Side-chain replacements in a nanobody against the RQC P-site tRNA stabilizing factor

The starting design is a nanobody (VHH) that sits with all three CDR loops against its target, the RQC P-site tRNA stabilizing factor. Every structure here is a computed model, and every outcome is predicted from such models, not measured.

Target: MRLDKFMKVARLSKRRTVAKEALEAGRVLRAGHTLKPGYQVKSGDELEIHYARRIVTVRVLAVPERPGVRTDPATLYEVIAERAEDDLPPL

Starting design: QVQLQESGGGLVQPGGSLRLSCAASGSVSSIQNWGWYRQAPGKQREQVATIFGSGRTEYADSVKGRFTISRDNAKNTVYLQMNSLKPEDTAVYYCNAIVIDGDPDFSNSWGQGTQVTVSS

Predicted complex (target, then binder):
């Protein structure tokens, strides 16, 4: 599955076009390298996603063959790290 | 945004048990990580237990075998069953949820905390 489609299906982005724009802007990395919208996502991939105010690292758990039907986005990945501009956790 | 409400804290004797509850409201369908942290006076906040969207659980070494995290998706509630409590478990326990909802907005939500005191 293309990464831009996976990000929409997993609700990492609201729309596929938003995911594509983020990828083209270099806001999604794997092992320090920026990824393209057409990157083929695999289980075990660790993706670093640069959101507006947070950086989130996710581990891909599953890539659905046919997205949509009874796919719970919460089962497709785990959040393994996150940080804000301030590295201190909130109290 | 997700709002978290903790309950179930209190005073208990060593060896006793408590069950903490954390009810979520708001954008609850997108909770990816849900769990418990604790902070004792003069110490840093530490992870106690986390349940992931996959159902996988993680525990701090100090609580493994004594504490069990579980979630009830129908009630939008996470539980922490605490058995064989020790004075070292005395802390404020905080519920925490990480939510991603398709938007560059990402939230890390915290409850107000509930006091657990283990003393004779």

Numbering is sequential along each chain, with no antibody scheme. In CDR1, Gln32 rests on target Ala74, Tyr77 and Val79, and Asn33 hydrogen-bonds to that valine's backbone. In CDR2, Phe52, Ser54 and Arg56 gather around target Glu78. CDR3 stretches from target loop residues Arg11 and Leu12 to strand residues Arg54, Val56 and Glu82. Each trial makes replacements in the incumbent, the best binder so far.

Trial 1. What does Phe106→Val do in CDR3? Prediction: It scores above the starting design and becomes the incumbent. Valine keeps the ring's packing on target Arg54 and Val56, and trades target Glu82 for Tyr51. A compact, branched hydrophobe may fit this strand surface more easily.

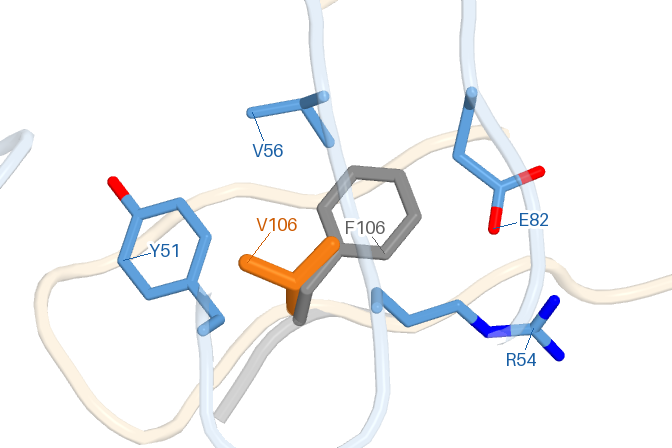
Phe106→Val beside target Tyr51, Arg54, Val56 and Glu82, with the old side chain gray, the new orange and target residues blue. These views use one predicted model apiece and draw its polar contacts as dashes; a bond that most other predictions lack is treated as absent in the text.

Trial 2. How does Asn108→His fare, further along CDR3? Prediction: It scores below the incumbent. Asparagine packs against target Glu82 and hydrogen-bonds to it, while histidine only grazes it here. The missing bond is a likely cost.

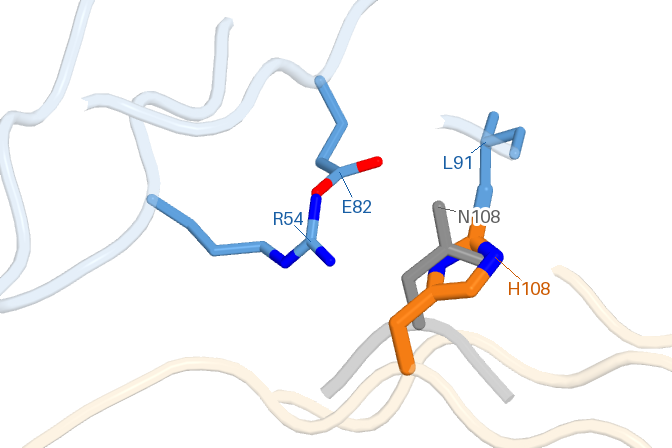
Asn108→His with target Arg54, Glu82 and Leu91.

Trial 3. What about Gln32→Tyr + Gly53→Ile + Ile100→Phe, one in each CDR? Prediction: The set scores far below the incumbent. Previously, Gln32 hydrogen-bonds to target Tyr77, Gly53 skims target Ala74 and Thr75, and Ile100 lies against target Leu12 and Tyr77. Afterward, the binder cannot be placed reliably. Three larger side chains may crowd the interface, though none can be blamed alone.

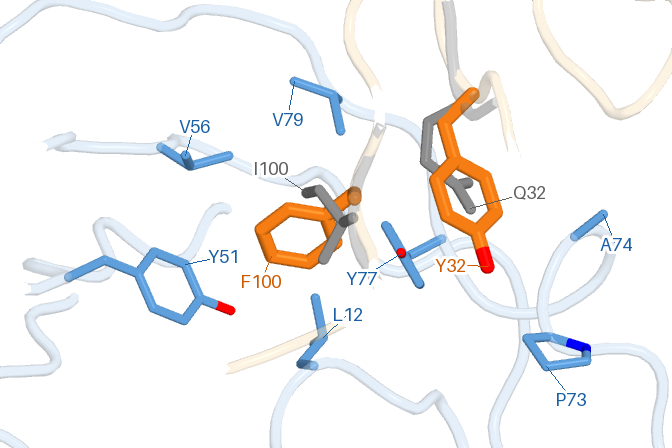
Ile100→Phe and Gln32→Tyr among target Leu12, Ala74, Tyr77 and Val79.

Trial 4. What comes of Gly53→Ser + Ile98→Leu + Val99→Ile? Prediction: They score below the incumbent. Ser53 hydrogen-bonds to the backbone of target Ala74 and Tyr77, Leu98 adds packing on target Val79, and position 99 stays unengaged. Elsewhere, binder Phe52 leaves target Glu78, Ile100 leaves target Leu12, and Asn108 moves its hydrogen bond from target Glu82 to Arg54. These shifts may outweigh the local gains.

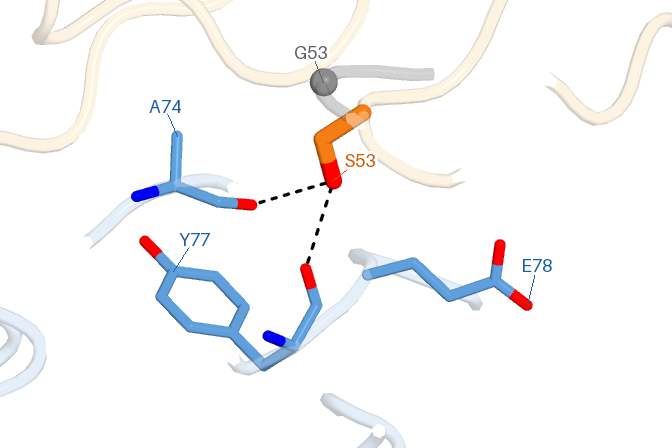
Gly53→Ser near target Ala74, Tyr77 and Glu78.

Trial 5. How does Pro104→Phe affect CDR3? Prediction: It scores about level with the incumbent, which stays. Proline just brushes target Ala52, whereas phenylalanine nestles against target Met7, Ser13, Val18, Ala22 and Tyr51. The contacts do not explain why this extra packing earns nothing.

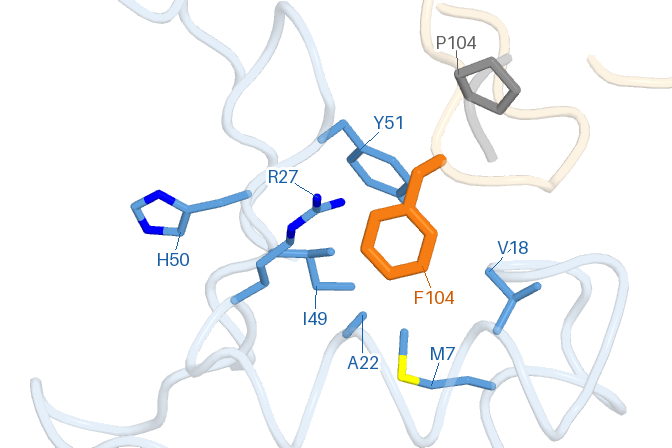
Pro104→Phe with target Met7, Val18, Ala22 and Tyr51.

Trial 6. What happens with Arg56→Leu in CDR2? Prediction: The design scores far below the incumbent. Arginine forms a salt bridge with target Glu78, despite lying near the like charge of target Arg59. With leucine, no dependable binding position emerges, suggesting that the bridge matters more than the repulsion.

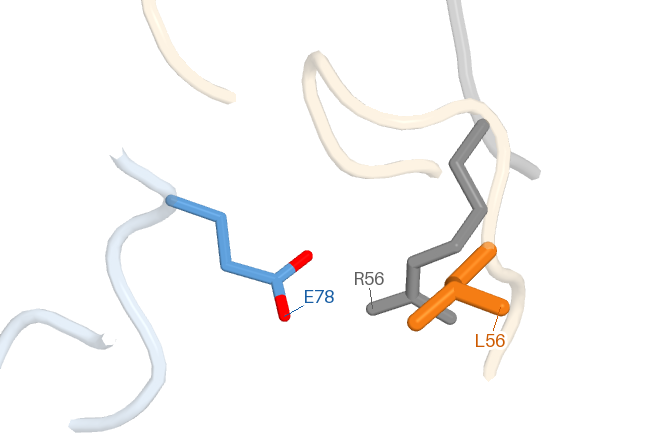
Arg56→Leu beside target Glu78.

Trial 7. Where does Arg56→Tyr + Asp103→Asn + Asp105→Pro land? Prediction: It scores far below the incumbent, and the modeled complex is uncertain. Tyrosine cannot supply arginine's salt bridge to target Glu78. In the incumbent, Asp103 makes only glancing contacts and Asp105 none that last, so position 56 is the main suspect, although proline could also distort CDR3.

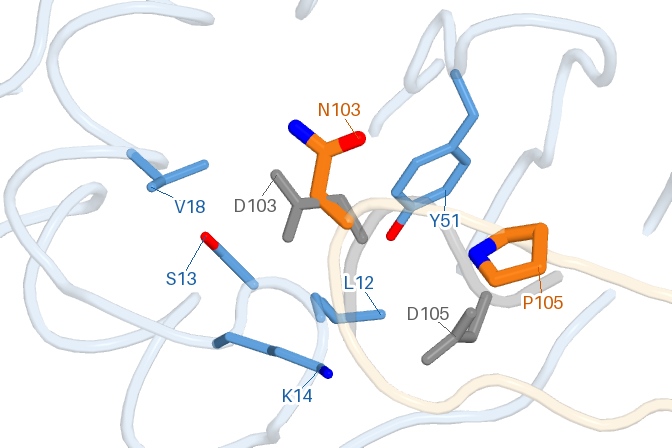
Asp103→Asn and Asp105→Pro near target Leu12, Lys14, Val18 and Tyr51.

Trial 8. How does CDR3 take Asp101→Ser + Asp103→Ile + Val106→Phe? Prediction: The result scores below the incumbent. Ser101, like aspartate, skims target Arg11 and Lys14. Ile103 firms up light contacts, packing against target Val18 and Tyr51 and forming a backbone hydrogen bond with target Leu12. Phe106 regains target Glu82. Reversing trial 1 could explain the drop, but the effects are not separated.

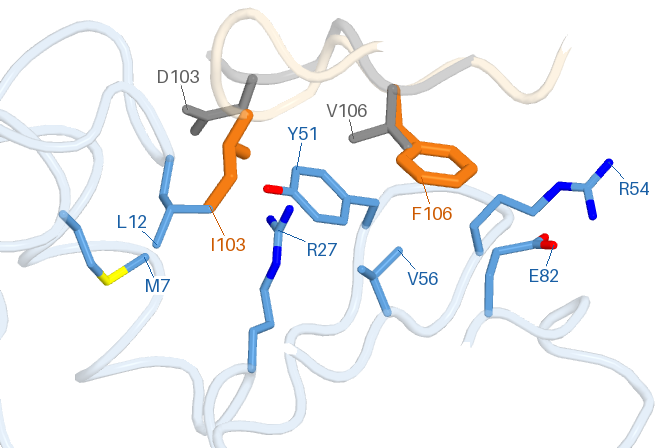
Asp103→Ile and Val106→Phe with target Leu12, Tyr51, Arg54 and Glu82.

Trial 9. What does Asp105→His change? Prediction: It scores roughly even with the incumbent and is not kept. Neither side chain makes lasting contact with the target, which may be why removing the charge matters little here.

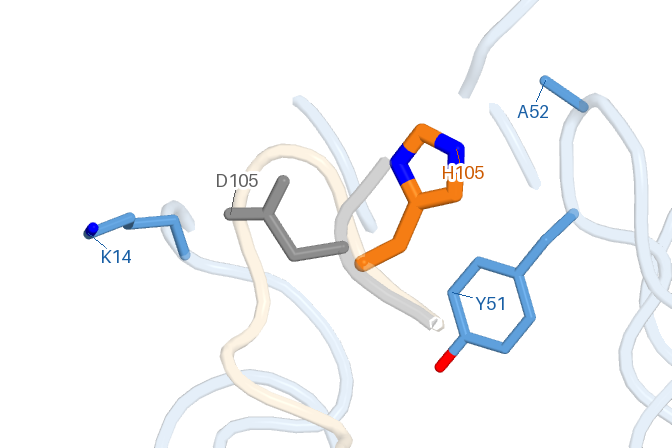
Asp105→His near target Lys14, Tyr51 and Ala52.

Trial 10. What about Gln32→Arg + Ile98→Leu + Asn108→His? Prediction: The combination scores above the incumbent, and all three carry forward. Arg32 keeps the hydrogen bond to target Tyr77 and packing on target Ala74 and Tyr77, but releases target Val79. Leu98 moves from target Glu82 onto that valine. His108 preserves the bond to target Glu82, unlike in trial 2, and binder Asp105 gains one to the backbone of target Arg54. Histidine's effect seems to depend on its neighbors, and no single replacement can take the credit.

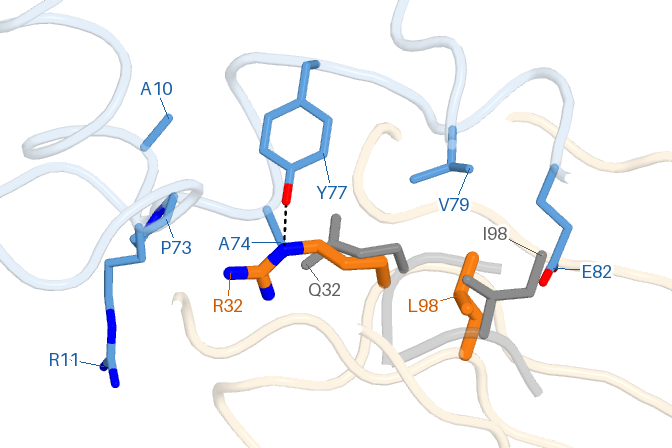
Gln32→Arg and Ile98→Leu among target Ala74, Tyr77, Val79 and Glu82.

Trial 11. How does Arg56→Tyr fare alone? Prediction: It scores far below the new incumbent. The salt bridge to target Glu78 disappears, and tyrosine finds no stable partner. Binder Phe52 slides from target Glu78 to Ile80, while Asn33 exchanges its hydrogen bond to target Val79 for packing. Arginine appears to hold CDR2 in position on this strand.

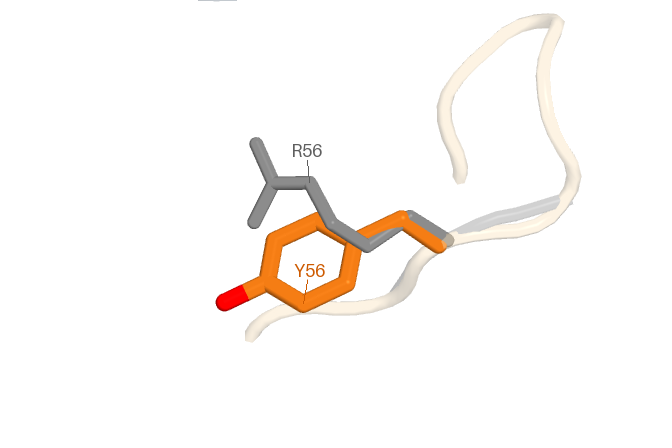
Arg56→Tyr, with the old binder laid onto the new pose.

Trial 12. What follows from Asp101→Gly in CDR3? Prediction: The variant scores below the incumbent. Both residues only brush target Arg11 and Lys14. However, backbone hydrogen bonds from binder Gly102 to target Arg11 and from Pro104 to target Ala52 vanish, and Asp105 shifts from target Ala52 to Tyr51. Glycine's flexibility may loosen the loop.

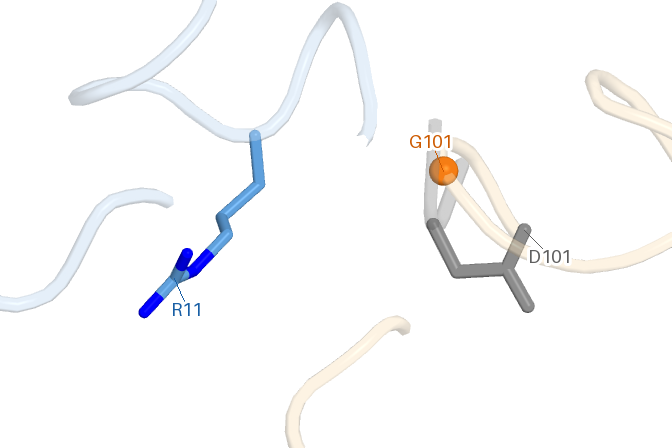
Asp101→Gly beside target Arg11.

Trial 13. What do Ser29→Thr + Gly102→Glu + Asp103→Asn do together? Prediction: They score far below the incumbent. Thr29 newly grazes target Arg11, Glu102 swaps a backbone bond with that arginine for a salt bridge, and Asn103 loses touch with target Lys14. Binder Pro104 and Asp105 lose their hydrogen bonds to the backbone of target Ala52 and Arg53. The new charge pair apparently cannot offset a displaced CDR3.

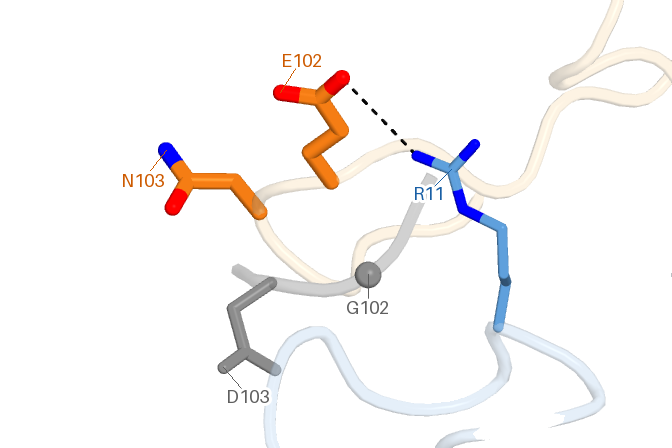
Gly102→Glu and Asp103→Asn near target Arg11, with the old binder laid onto the new pose.

Trial 14. Where does Arg32→Leu + Leu98→Phe + Asp103→Asn land? Prediction: It scores far below the incumbent, with no trustworthy placement on the target. Leucine's side chain cannot hydrogen-bond to target Tyr77, phenylalanine may be too bulky against target Val79, and asparagine removes a negative charge near target Lys14. Any of these could contribute.

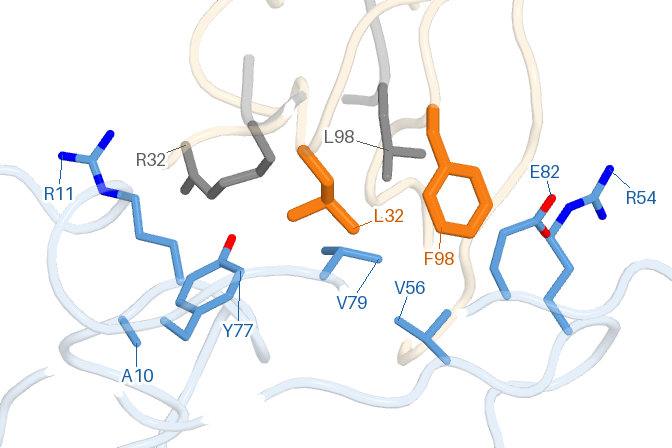
Arg32→Leu and Leu98→Phe with target Tyr77, Val79 and Glu82.

Trial 15. What comes of Arg32→Gln + Pro104→Leu? Prediction: The pair scores far below the incumbent. Gln32 retains the bond to target Tyr77 and trades target Ala74 for Val79. Leu104 keeps the backbone bond to target Ala52 and adds packing on target Vale18 and Tyr51. Binder Asp105, though, loses its hold on target Ala52 and Arg54, perhaps because proline no longer stiffens the loop.

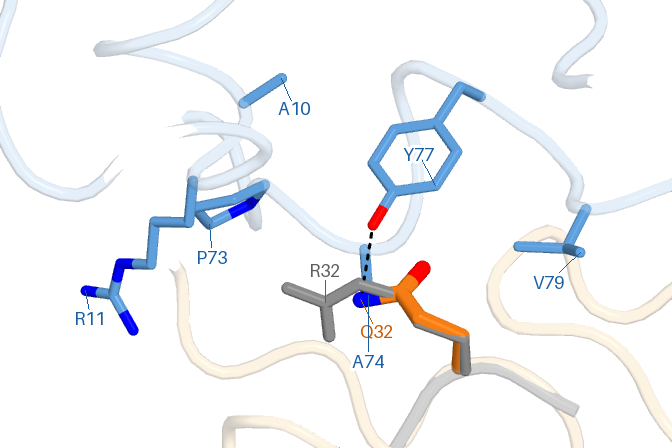
Arg32→Gln among target Ala74, Tyr77 and Val79.

Trial 16. How does CDR2 take Phe52→Ser + Gly53→Ser? Prediction: This design scores above the incumbent and succeeds it. Ser52 hydrogen-bonds to target Glu78, where the ring only packs, and a hydroxyl plausibly suits a carboxylate better. Ser53, like glycine, touches the target lightly. Binder Arg56 gains packing on target Ile80 and a bond to the backbone of target Val79, as Asn33 loses its own. The backbone of binder Asp101 also bonds to target Arg11. Neither serine is tested alone.

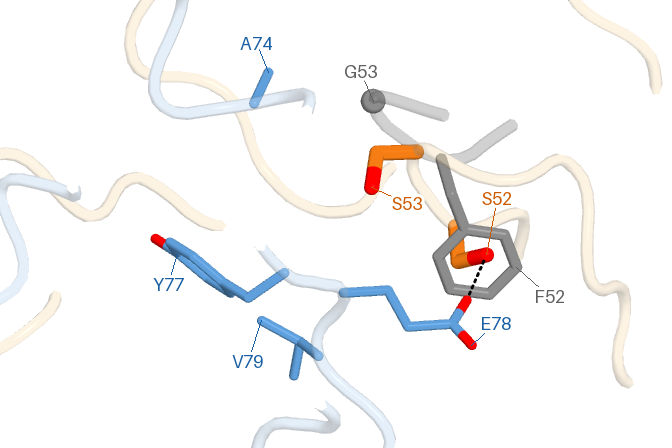
Phe52→Ser and Gly53→Ser beside target Ala74, Tyr77, Glu78 and Val79.

Trial 17. What does His108→Lys do? Prediction: It scores below the incumbent. Lysine turns histidine's hydrogen bond with target Glu82 into a salt bridge, but leaves target Leu91 and brings positive charge close to target Arg54. Binder Arg56 loses its bond to target Val79, and Asp103 a salt bridge to target Lys14. Repulsion and these losses probably outweigh the gain.

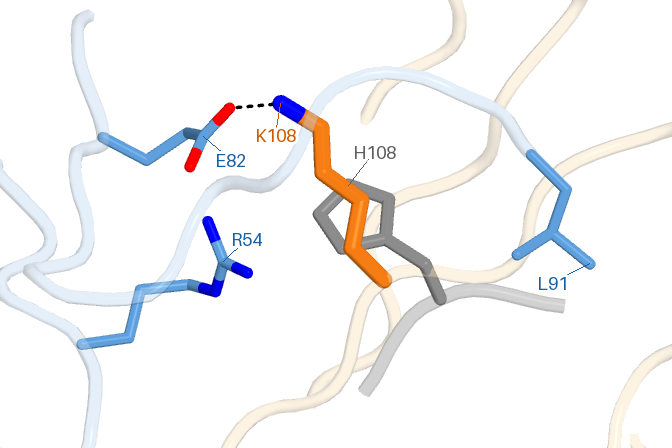
His108→Lys with target Arg54, Glu82 and Leu91.

Trial 18. How does Pro104→Leu fare alone? Prediction: It scores far below the incumbent. The backbone bond to target Ala52 gives way to a faint contact with target Tyr51. Binder Asp105 stops packing against target Ala52, Asp101 loses its bond to target Arg11, and Arg32 leaves target Ala74. Proline probably helps shape the loop, although trial 5 shows phenylalanine tolerated in an earlier design, perhaps because its packing compensates.

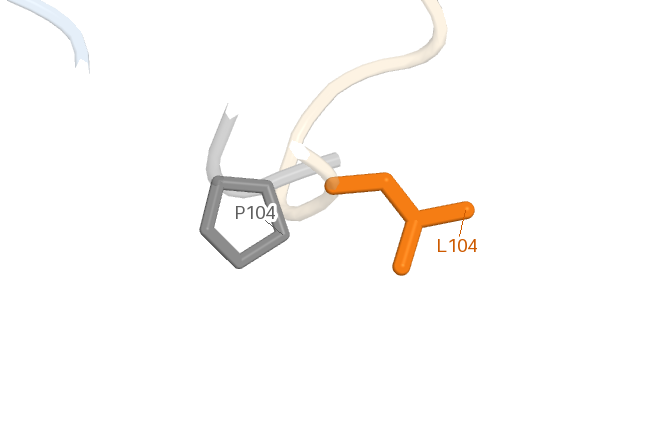
Pro104→Leu in close-up.

The best design comes from trial 16 and scores far above the start, with a confidently modeled interface. It carries Gln32→Arg + Phe52→Ser + Gly53→Ser + Ile98→Leu + Phe106→Val + Asn108→His.

Final design: QVQLQESGGGLVQPGGSLRLSCAASGSVSSIRNWGWYRQAPGKQREQVATISSSGRTEYADSVKGRFTISRDNAKNTVYLQMNSLKPEDTAVYYCNALVIDGDPDVSHSWGQGTQVTVSS

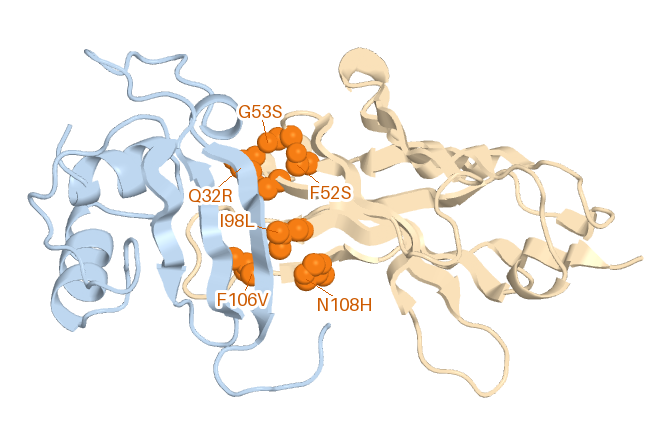
The final complex, with the target pale blue, the binder pale orange and side chains that differ from the start as orange spheres.

What does this target want from a binder? The predictions favor polar partners along the target strand from Tyr77 to Glu82: a long hydrogen-bonding side chain at binder position 32, small hydroxyls at 52 and 54 facing target Glu78, and arginine at 56, which ends up against target Val79 and Ile80. Position 108 does best with a largely neutral partner for target Glu82, since target Arg54 is nearby. Modest hydrophobes suit the packing sites, with Leu98 on target Val79 and Val106 on target Tyr51, Arg54 and Val56.

The predictions also favor preserving binder Asp101 through Asp105, which grip the target loops around Arg11 and Ala52 largely through backbone hydrogen bonds. They argue against replacing Arg56, enlarging several interface residues at once, or adding a salt bridge or hydrophobic contact at the expense of that backbone fit.